# Reading a Helical Minibinder Against FliT

The target is FliT, a flagellar protein from Gammaproteobacteria, known as the export chaperone of the filament cap protein FliD. The sequence used here may be one domain of it.

Target sequence: MAPTTDSAPIAAADDHERAARRLLELTREMLDLGHVGDWVLFAQREEERQALSRTIFATPVPRTAAPLVADCIRRVLDLDQELITLAEAHRDQASRAMRDAQRGRQAANAYRRFSR

The site lies on helices and one loop. Its middle is greasy: Phe57, Val69, Ala70, Ile73, Val76 and Leu77 on helices, with Leu23 nearby. The loop from Ala58 to Val61 forms one edge. Charge sits around this surface, mostly positive, from Arg49, Arg54, Arg63 and Arg74, with Asp80 as an acidic exception.

The binder is a minibinder of 69 residues. Its second and third helices, and the loop between them, face the target.

Starting design: MSSESRIKRIDKLIEKAEKLEESGEFNADVVRELKTALQALKENDGEGNDDFLDAAIKYLAKQLPAQAQ

Here is the predicted structure of the unmutated complex.
Amino acid sequence: MAPTTDSAPIAAADDHERAARRLLELTREMLDLGHVGDWVLFAQREEERQALSRTIFATPVPRTAAPLVADCIRRVLDLDQELITLAEAHRDQASRAMRDAQRGRQAANAYRRFSR
Amino acid sequence: MSSESRIKRIDKLIEKAEKLEESGEFNADVVRELKTALQALKENDGEGNDDFLDAAIKYLAKQLPAQAQ
Repeated sequence: MAPTTDSAPIAAADDHERAARRLLELTREMLDLGHVGDWVLFAQREEERQALSRTIFATPVPRTAAPLVADCIRRVLDLDQELITLAEAHRDQASRAMRDAQRGRQAANAYRRFSR
Repeated sequence: MSSESRIKRIDKLIEKAEKLEESGEFNADVVRELKTALQALKENDGEGNDDFLDAAIKYLAKQLPAQAQ
């Protein structure tokens, strides 16, 4: 047992556990953002998730933290399936809007930008 | 689950990351940091970490751009 407390370098089990819980929280926020259709903030949160996961995996995860971190990651992977389904439904919506708005070019521009 | 098999999976993901880095199509800093995370994950390999490693490998694989075919 060698907990890093206030002044030690990070790599303590507490830090890995906190980062893993934050990763799950960010994933839940992304689901909410996808439900309201804020794809700009959705993408920003994804970048935050990537940065956070680099923190989690940049140093070895202590054995005492590994079960919690694994559980958080599994839940994130489950929610990622829901995120993918939601993003696919959004793409269908944009495709329908593009067909309807042959006359109004606004939806086609938005769709083209988003599908990149 | 064998340690050898996990190392092979991680190495394969590192090779994918290297190809993505060379392609220039994606943010190079992000791809390089993912490669570094995969390399560090090999140092986590050891007895008793199977569930964690399996979850981490799956997660990092999904973080690589889907284009890596």

Everything said here about structure and binding is computed; none of it has been measured. Each mutant is compared with the template, meaning the best design so far, and a change is carried forward only when the mutant is predicted to beat it.

## E43D and D51E

What happens when two acids trade lengths, Glu43 becoming shorter and Asp51 longer? In the template, the binder's Glu43 has no steady contact, and its Asp51 only grazes the target's Ala70 and Arg74.

The mutant is expected to be a far weaker binder, so the template stands. No trustworthy placement on the target emerges, which leaves no new contacts to read. Both charges are kept, so charge alone doesn't explain the drop, and the pair can't be separated here.

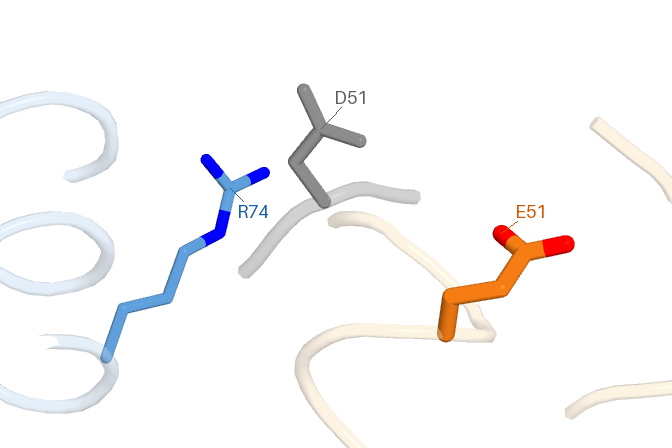
D51E on the binder, old side chain gray and new one orange, laid onto the earlier design's pose beside the target's Arg74 in blue. Dashes in these pictures mark polar contacts in a single prediction; only those that persist from model to model count as bonds in the text.

## A40M

Can a longer side chain on helix 2 do more than alanine? The binder's Ala40 lightly touches the target's Phe57 and Ala58.

This mutant is expected to be a stronger binder, and Met40 joins the template. The new side chain lies against the target's Ala58, Thr59 and Pro60, while the binder's Ala55 gains contact with Ala70. Methionine's extra greasy length probably lets it cover loop surface that alanine can't reach.

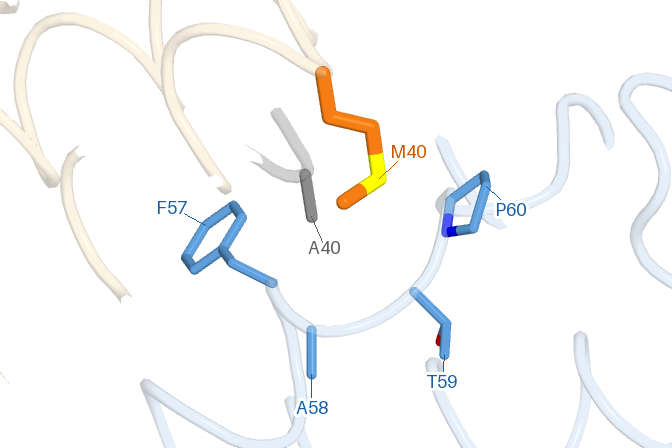
A40M on the binder, with the target's Phe57, Ala58, Thr59 and Pro60.

## N49E, A56W and L60V

Does the interface accept a charge in the loop, a much bulkier residue at 56 and a slimmer one at 60? The binder's Asn49 brushes the target's Arg63 and Ala66, while its Ala56 and Leu60 both rest on Phe57.

The prediction is a far weaker binder, and the template is kept. The model can't place this mutant reliably. Tryptophan is very large for a spot where alanine already meets Phe57, so crowding is a plausible cause, though any of the three changes could contribute.

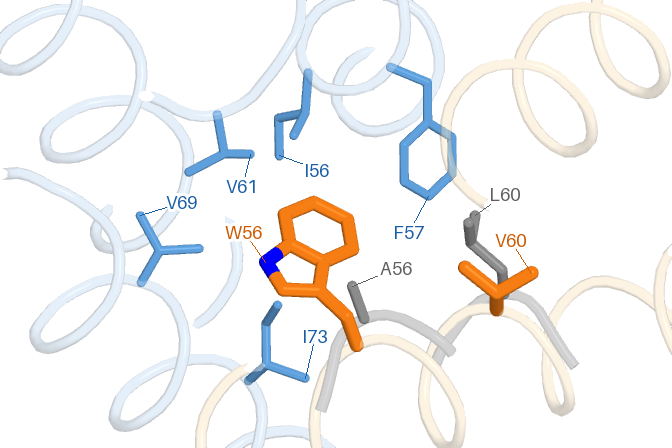
A56W and L60V on the binder, with the target's Ile56, Phe57, Val61, Val69 and Ile73.

## F52G

How much rests on one aromatic ring? The binder's Phe52, on helix 3, nestles among the target's Phe57, Val61, Ala66 and Val69. Here it alone changes, to glycine.

Without it, the design is expected to be a far weaker binder; the template keeps Phe52. No dependable pose remains. Glycine has no side chain to fill the greasy space, which likely accounts for the loss, and no other change shares the blame.

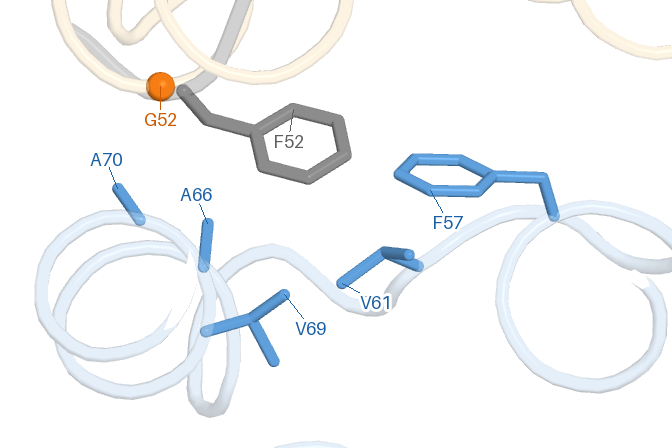
F52G on the binder, laid onto the earlier design's pose, with the target's Phe57, Val61, Ala66, Val69 and Ala70.

## A37L, A56R and Y59K

What if two small residues grow and a tyrosine turns into a lysine? The binder's Ala37 and Ala56 both sit on the target's Phe57. Its Tyr59 touches Leu23, Ser53, Phe57, Ile73 and Leu77.

This combination is predicted to bind far more weakly, and the template remains. Again the complex has no credible arrangement. Two new positive charges, at 56 and 59, probably suit neither the greasy surface nor the arginines around it, but the share of each change is unknown.

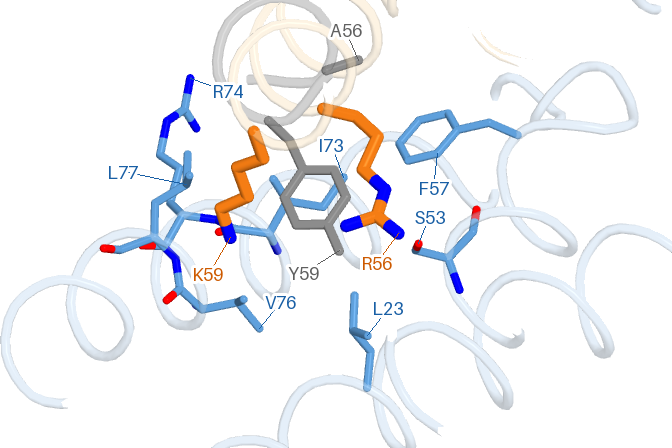
Y59K and A56R on the binder, laid onto the earlier design's pose, with the target's Leu23, Ser53, Phe57, Ile73, Arg74, Val76 and Leu77.

## D51P, K58F and Y59I

Would greasier residues at 58 and 59 help, alongside a proline at 51? In the template, the binder's Asp51 forms a salt bridge with the target's Arg74, and its backbone hydrogen-bonds to the same residue. Lys58 lies along Leu77, and Tyr59 fills the pocket just described.

The mutant is expected to be a far weaker binder, leaving the template unchanged. Its position on the target can't be trusted. Proline carries no charge to pair with Arg74, which may be part of the cause; the other two changes can't be cleared.

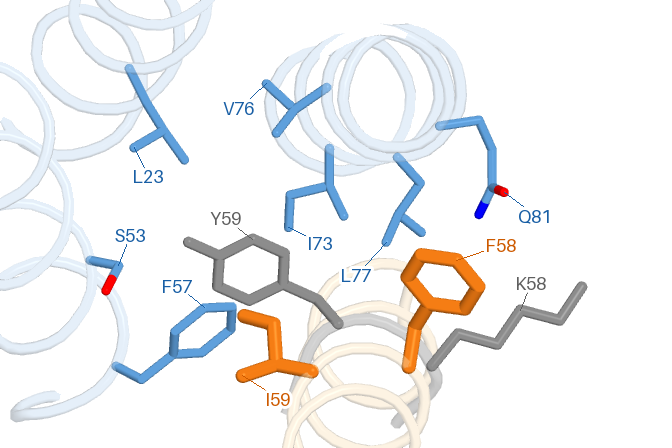
Y59I and K58F on the binder, laid onto the earlier design's pose, with the target's Leu23, Ser53, Phe57, Ile73, Val76, Leu77 and Gln81.

## E33A, A37R and A55M

Can the binder give up an acid, gain a base and enlarge a small contact all at once? Its Glu33 makes a salt bridge with the target's Arg54, Ala37 rests on Phe57, and Ala55 meets Ala70, Ile73 and Arg74.

A far weaker binder is the expected result, so the template goes on as before. No firm set of contacts survives. The mutant loses a negative charge that pairs with Arg54 and adds a positive one nearby, a likely poor trade, although A55M may matter too.

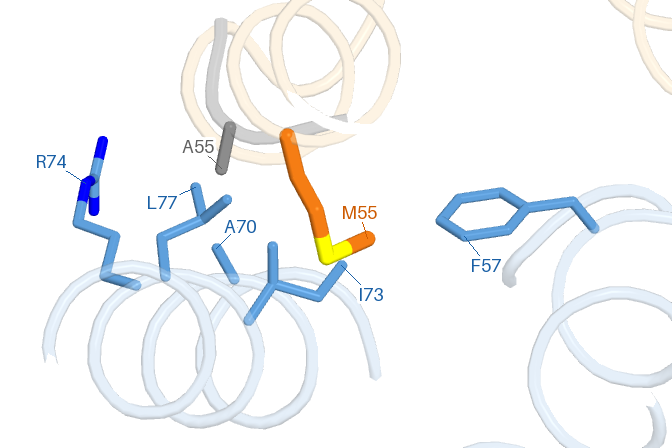
A55M on the binder, laid onto the earlier design's pose, with the target's Phe57, Ala70, Ile73, Arg74 and Leu77.

## V30S, N44Q and A56P

What do a more polar residue at 30, a longer amide at 44 and a proline at 56 do together? The binder's Val30 leans on the target's Arg54, Asn44 just reaches Pro60, and Ala56 sits against Phe57.

Together they are predicted to make a far weaker binder, and the template holds. The model finds no convincing pose. Proline fits badly within a helix, so A56P is a reasonable suspect, but this mutant can't prove it.

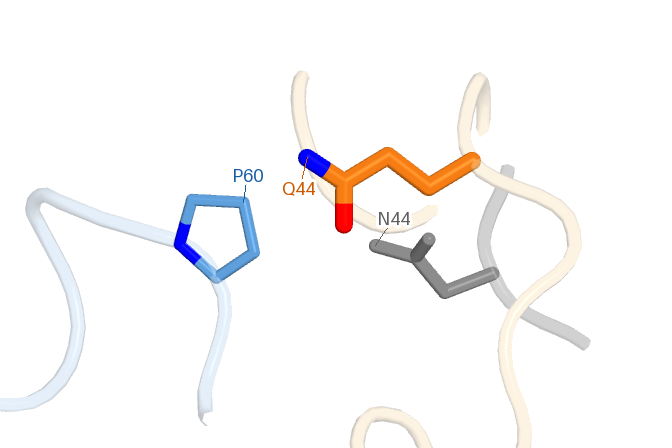
N44Q on the binder, with the target's Pro60.

## G48Q

Can the loop between the helices take part in binding? The binder's Gly48 has no steady contact with the target, and this single change gives it a polar side chain.

The mutant is expected to be a stronger binder, and Gln48 enters the template. The Gln48 side chain hydrogen-bonds to the backbone of the target's Val61, while the binder's Val30 loses its contact with Arg54. The new polar contact, which glycine has no side chain to make, probably outweighs that loss.

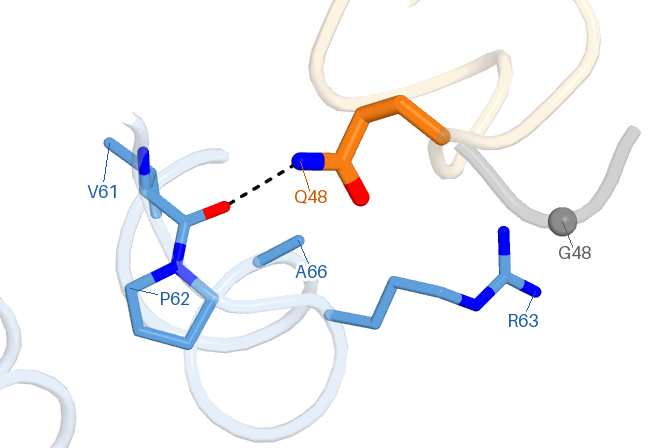
G48Q on the binder, the old binder laid onto the new pose, with the target's Val61, Pro62, Arg63 and Ala66.

## D29E, E33D and K62L

What if the acids at 29 and 33 swap sizes while a lysine becomes leucine? In the template, the binder's Asp29 touches nothing steadily, Glu33 holds the target's Arg54 through a salt bridge, and Lys62 lies on Leu77.

The trio is expected to be a stronger binder, and all three changes are carried forward. Glu29 now grazes Arg54, Asp33 keeps the salt bridge, and Leu62 touches Leu77 only lightly. The binder's Ala55 loses Ala70. These contacts don't clearly explain the gain, and it can't be assigned to one change.

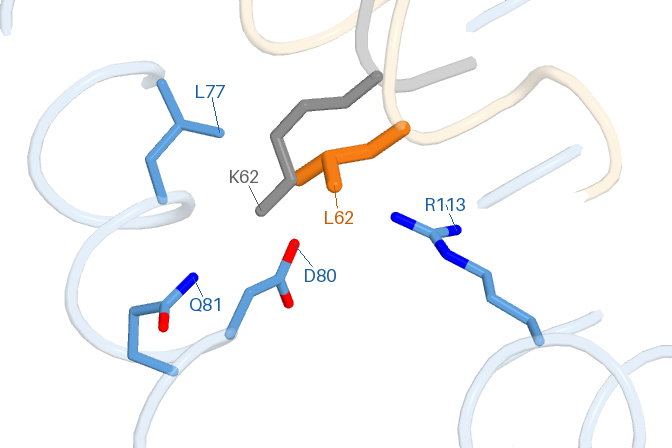
K62L on the binder, with the target's Leu77, Asp80, Gln81 and Arg113.

## F52L, Y59S and L62Y

Could an aromatic residue at 62 make up for losing those at 52 and 59? The binder's Phe52 packs among the target's Phe57, Val61, Ala66 and Val69; Tyr59 covers Ser53, Phe57, Ile73, Val76 and Leu77; Leu62 grazes Leu77.

The answer is a predicted far weaker binder, with the template retained. The binder shifts on the target: Leu52 meets Ala70 and Arg74, Ser59 just reaches Leu77 and Gln81, and Tyr62 finds Ile84 and a hydrogen bond to Glu88. Two smaller side chains probably leave the greasy center poorly filled, though the three effects stay entangled.

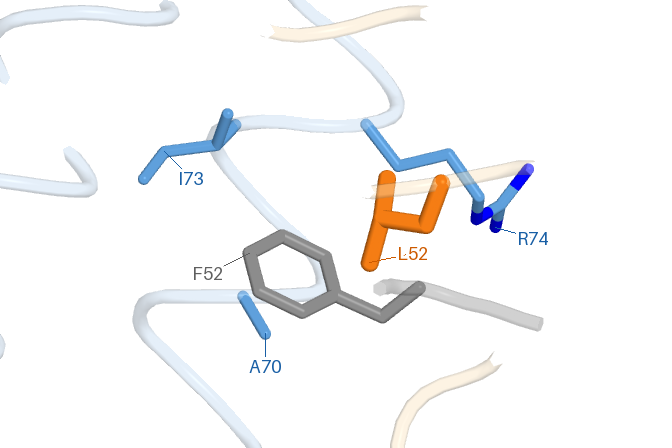
F52L on the binder, the old binder laid onto the new pose, with the target's Ala70, Ile73 and Arg74.

## L34I

Does a change matter where the binder doesn't touch the target? Leu34, on helix 2, has no steady contact, and isoleucine is the same size with a different branching.

The mutant is expected to be a weaker binder, by a plain margin, so Leu34 stays in the template. Residue 34 still touches nothing, while the binder's Asp33 packs against Arg54 and its Leu62 against Asp80. The contacts don't explain the decline.

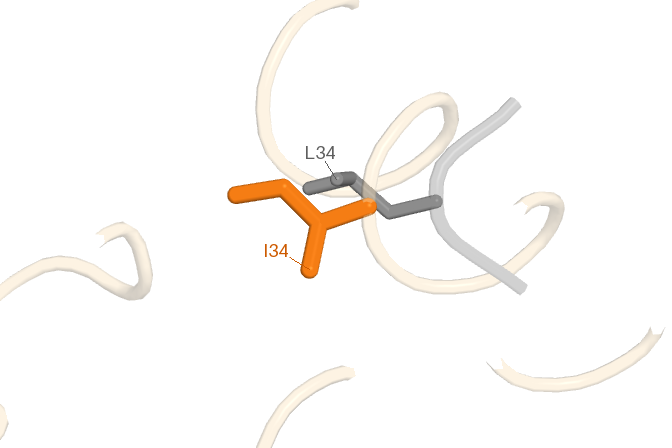
L34I on the binder, with no target residue close enough to be drawn.

## E29D and E47L

Can position 29 go back to aspartate while the loop's Glu47 turns greasy? The binder's Glu29 grazes the target's Arg54, and the backbone of Glu47 hydrogen-bonds to Arg63.

This pair is predicted to be a far weaker binder, and the template is untouched. The pose shifts, Asp29 loses its contact, and Asp33 packs on Arg54. The backbone bond at 47 survives, so its loss can't be the reason. The contacts leave the size of the drop unexplained, and neither change is isolated.

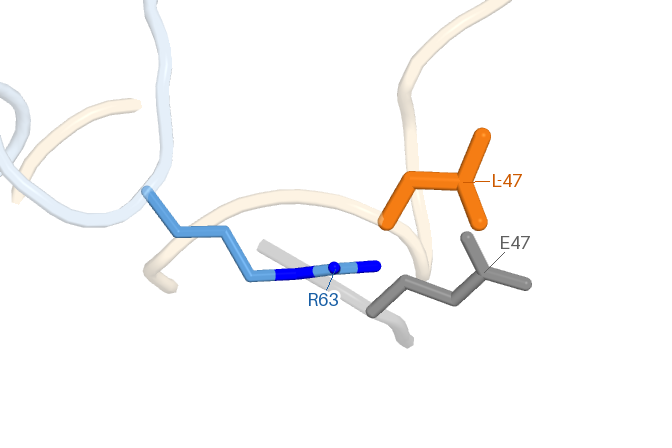
E47L on the binder, with the target's Arg63.

## M40F and L60F

If greasy contacts help, do two phenylalanines help more? The binder's Met40 covers the target's Ala58, Thr59 and Pro60, and its Leu60 rests on Phe57.

The mutant is expected to be a far weaker binder, so Met40 and Leu60 remain in the template. No reliable placement is found. Rigid rings may fit less easily here than flexible side chains, but the two changes can't be told apart.

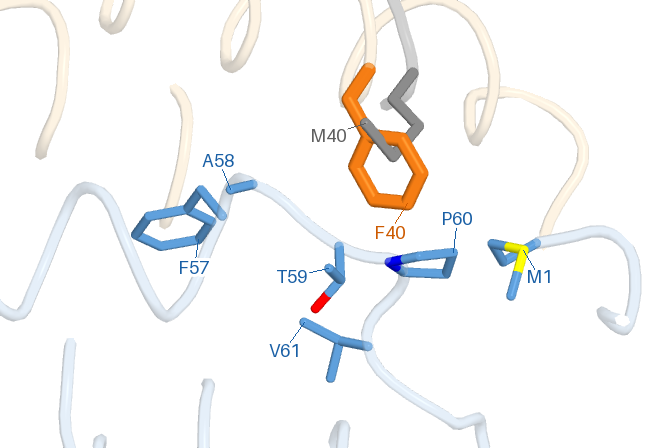
M40F on the binder, with the target's Met1, Phe57, Ala58, Thr59, Pro60 and Val61.

## N49T and D51N

What follows from two modest changes where the loop enters helix 3? The binder's Asn49 packs on the target's Ala66, and its Asp51 lightly touches Ala70 and Arg74.

The result is a predicted far weaker binder, and the template stays put. The pose can't be relied on. D51N removes a negative charge near Arg74, which may contribute; N49T may as well.

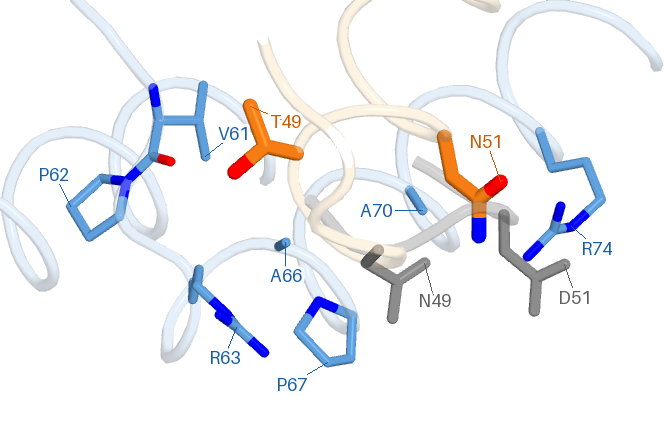
D51N and N49T on the binder, laid onto the earlier design's pose, with the target's Val61, Pro62, Arg63, Ala66, Pro67, Ala70 and Arg74.

## E43D and A66V

Can changes away from the contacts still count? E43D returns, this time with A66V near the binder's tail. Neither the binder's Glu43 nor its own Ala66 steadily touches the target.

The mutant is expected to be a stronger binder, and both changes enter the template. Asp43 and Val66 still make no steady contact, so the interface doesn't explain the improvement, nor which change brings it. At least in this setting, E43D is tolerated.

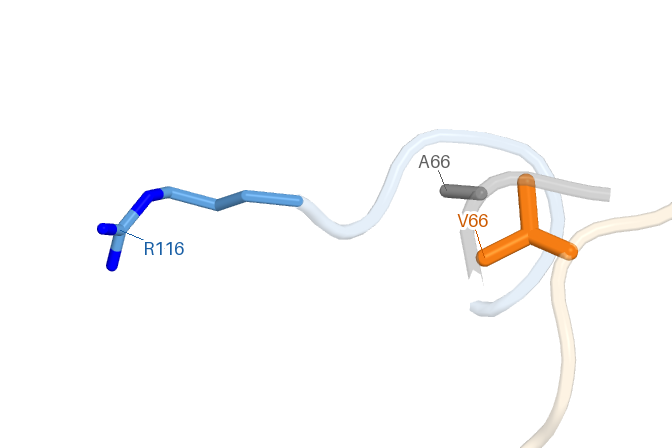
A66V on the binder, with the target's Arg116.

## Y59H

Is another ring good enough at position 59? The binder's Tyr59 touches the target's Leu23, Ser53, Phe57, Ile73, Val76 and Leu77, and also hydrogen-bonds to Ser53. Histidine is the only change.

It is expected to be a far weaker binder, and Tyr59 keeps its place in the template. No dependable pose is left. Histidine is smaller and more polar than tyrosine, so it likely suits this greasy pocket less well.

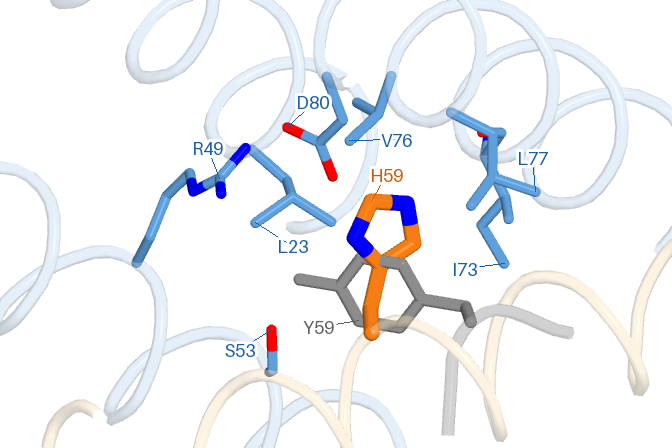
Y59H on the binder, laid onto the earlier design's pose, with the target's Leu23, Arg49, Ser53, Ile73, Val76, Leu77 and Asp80.

## A56G and Q69S

Can the small residue at 56 become smaller still? The binder's Ala56 packs on the target's Phe57, while its Gln69, at the very end, touches nothing steadily.

The mutant is expected to be a weaker binder, plainly but not drastically, and the template holds. Gly56 only grazes Phe57, and Met40 gains Phe57 while losing Ala58. Losing alanine's methyl group probably costs some packing, though Q69S is not ruled out.

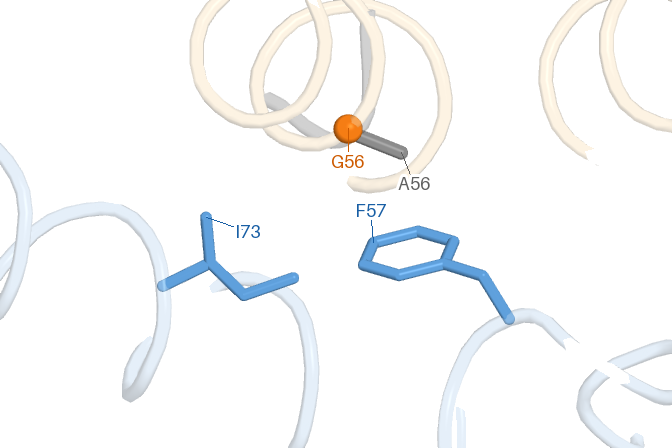
A56G on the binder, with the target's Phe57 and Ile73.

## The design that results

The best design carries D29E, E33D, A40M, E43D, G48Q, K62L and A66V, and it is expected to be a far stronger binder than the start.

Final design: MSSESRIKRIDKLIEKAEKLEESGEFNAEVVRDLKTALQMLKDNDGEQNDDFLDAAIKYLALQLPVQAQ

In its confidently predicted complex, the binder's Glu29 and Asp33 both form salt bridges with the target's Arg54.

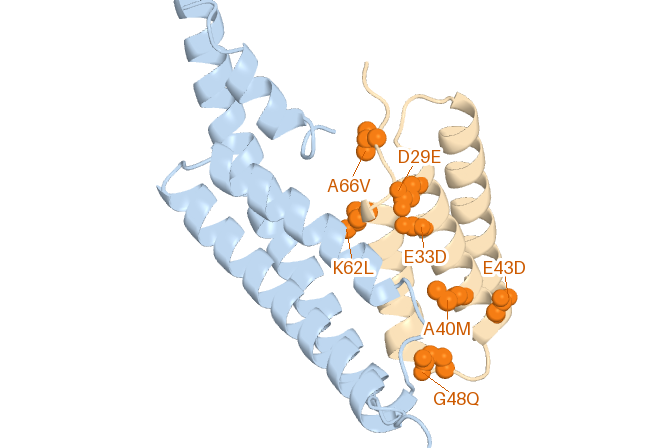
The whole final complex, target pale blue and binder pale orange, with the side chains that differ from the start as orange spheres.

## What this target wants from a binder

The predictions favor a greasy, aromatic core on helix 3. Phe52 and Tyr59 carry it: glycine at 52 and histidine at 59 each fail alone, and every other replacement tried there fails in company. Around the target's Phe57, they favor small alanines at 37 and 56 and leucine at 60. Larger residues at 37 and 56, and valine or phenylalanine at 60, appear only in poor combinations, so those lessons are likely rather than proven.

Facing the target's loop, a flexible greasy side chain at 40 and a polar one at 48 are each favored by a single change. Acids at 29 and 33 suit Arg54, though their best sizes are not settled. Aspartate at 51, near Arg74, looks worth keeping, since every mutant that alters it is predicted to be far weaker, always with other changes present.

What to avoid, on these predictions, is polarity or positive charge in the greasy center, bulk against Phe57, and proline within helix 3. Residues that touch nothing also deserve care: L34I alone is predicted to weaken binding, for reasons the contacts don't show.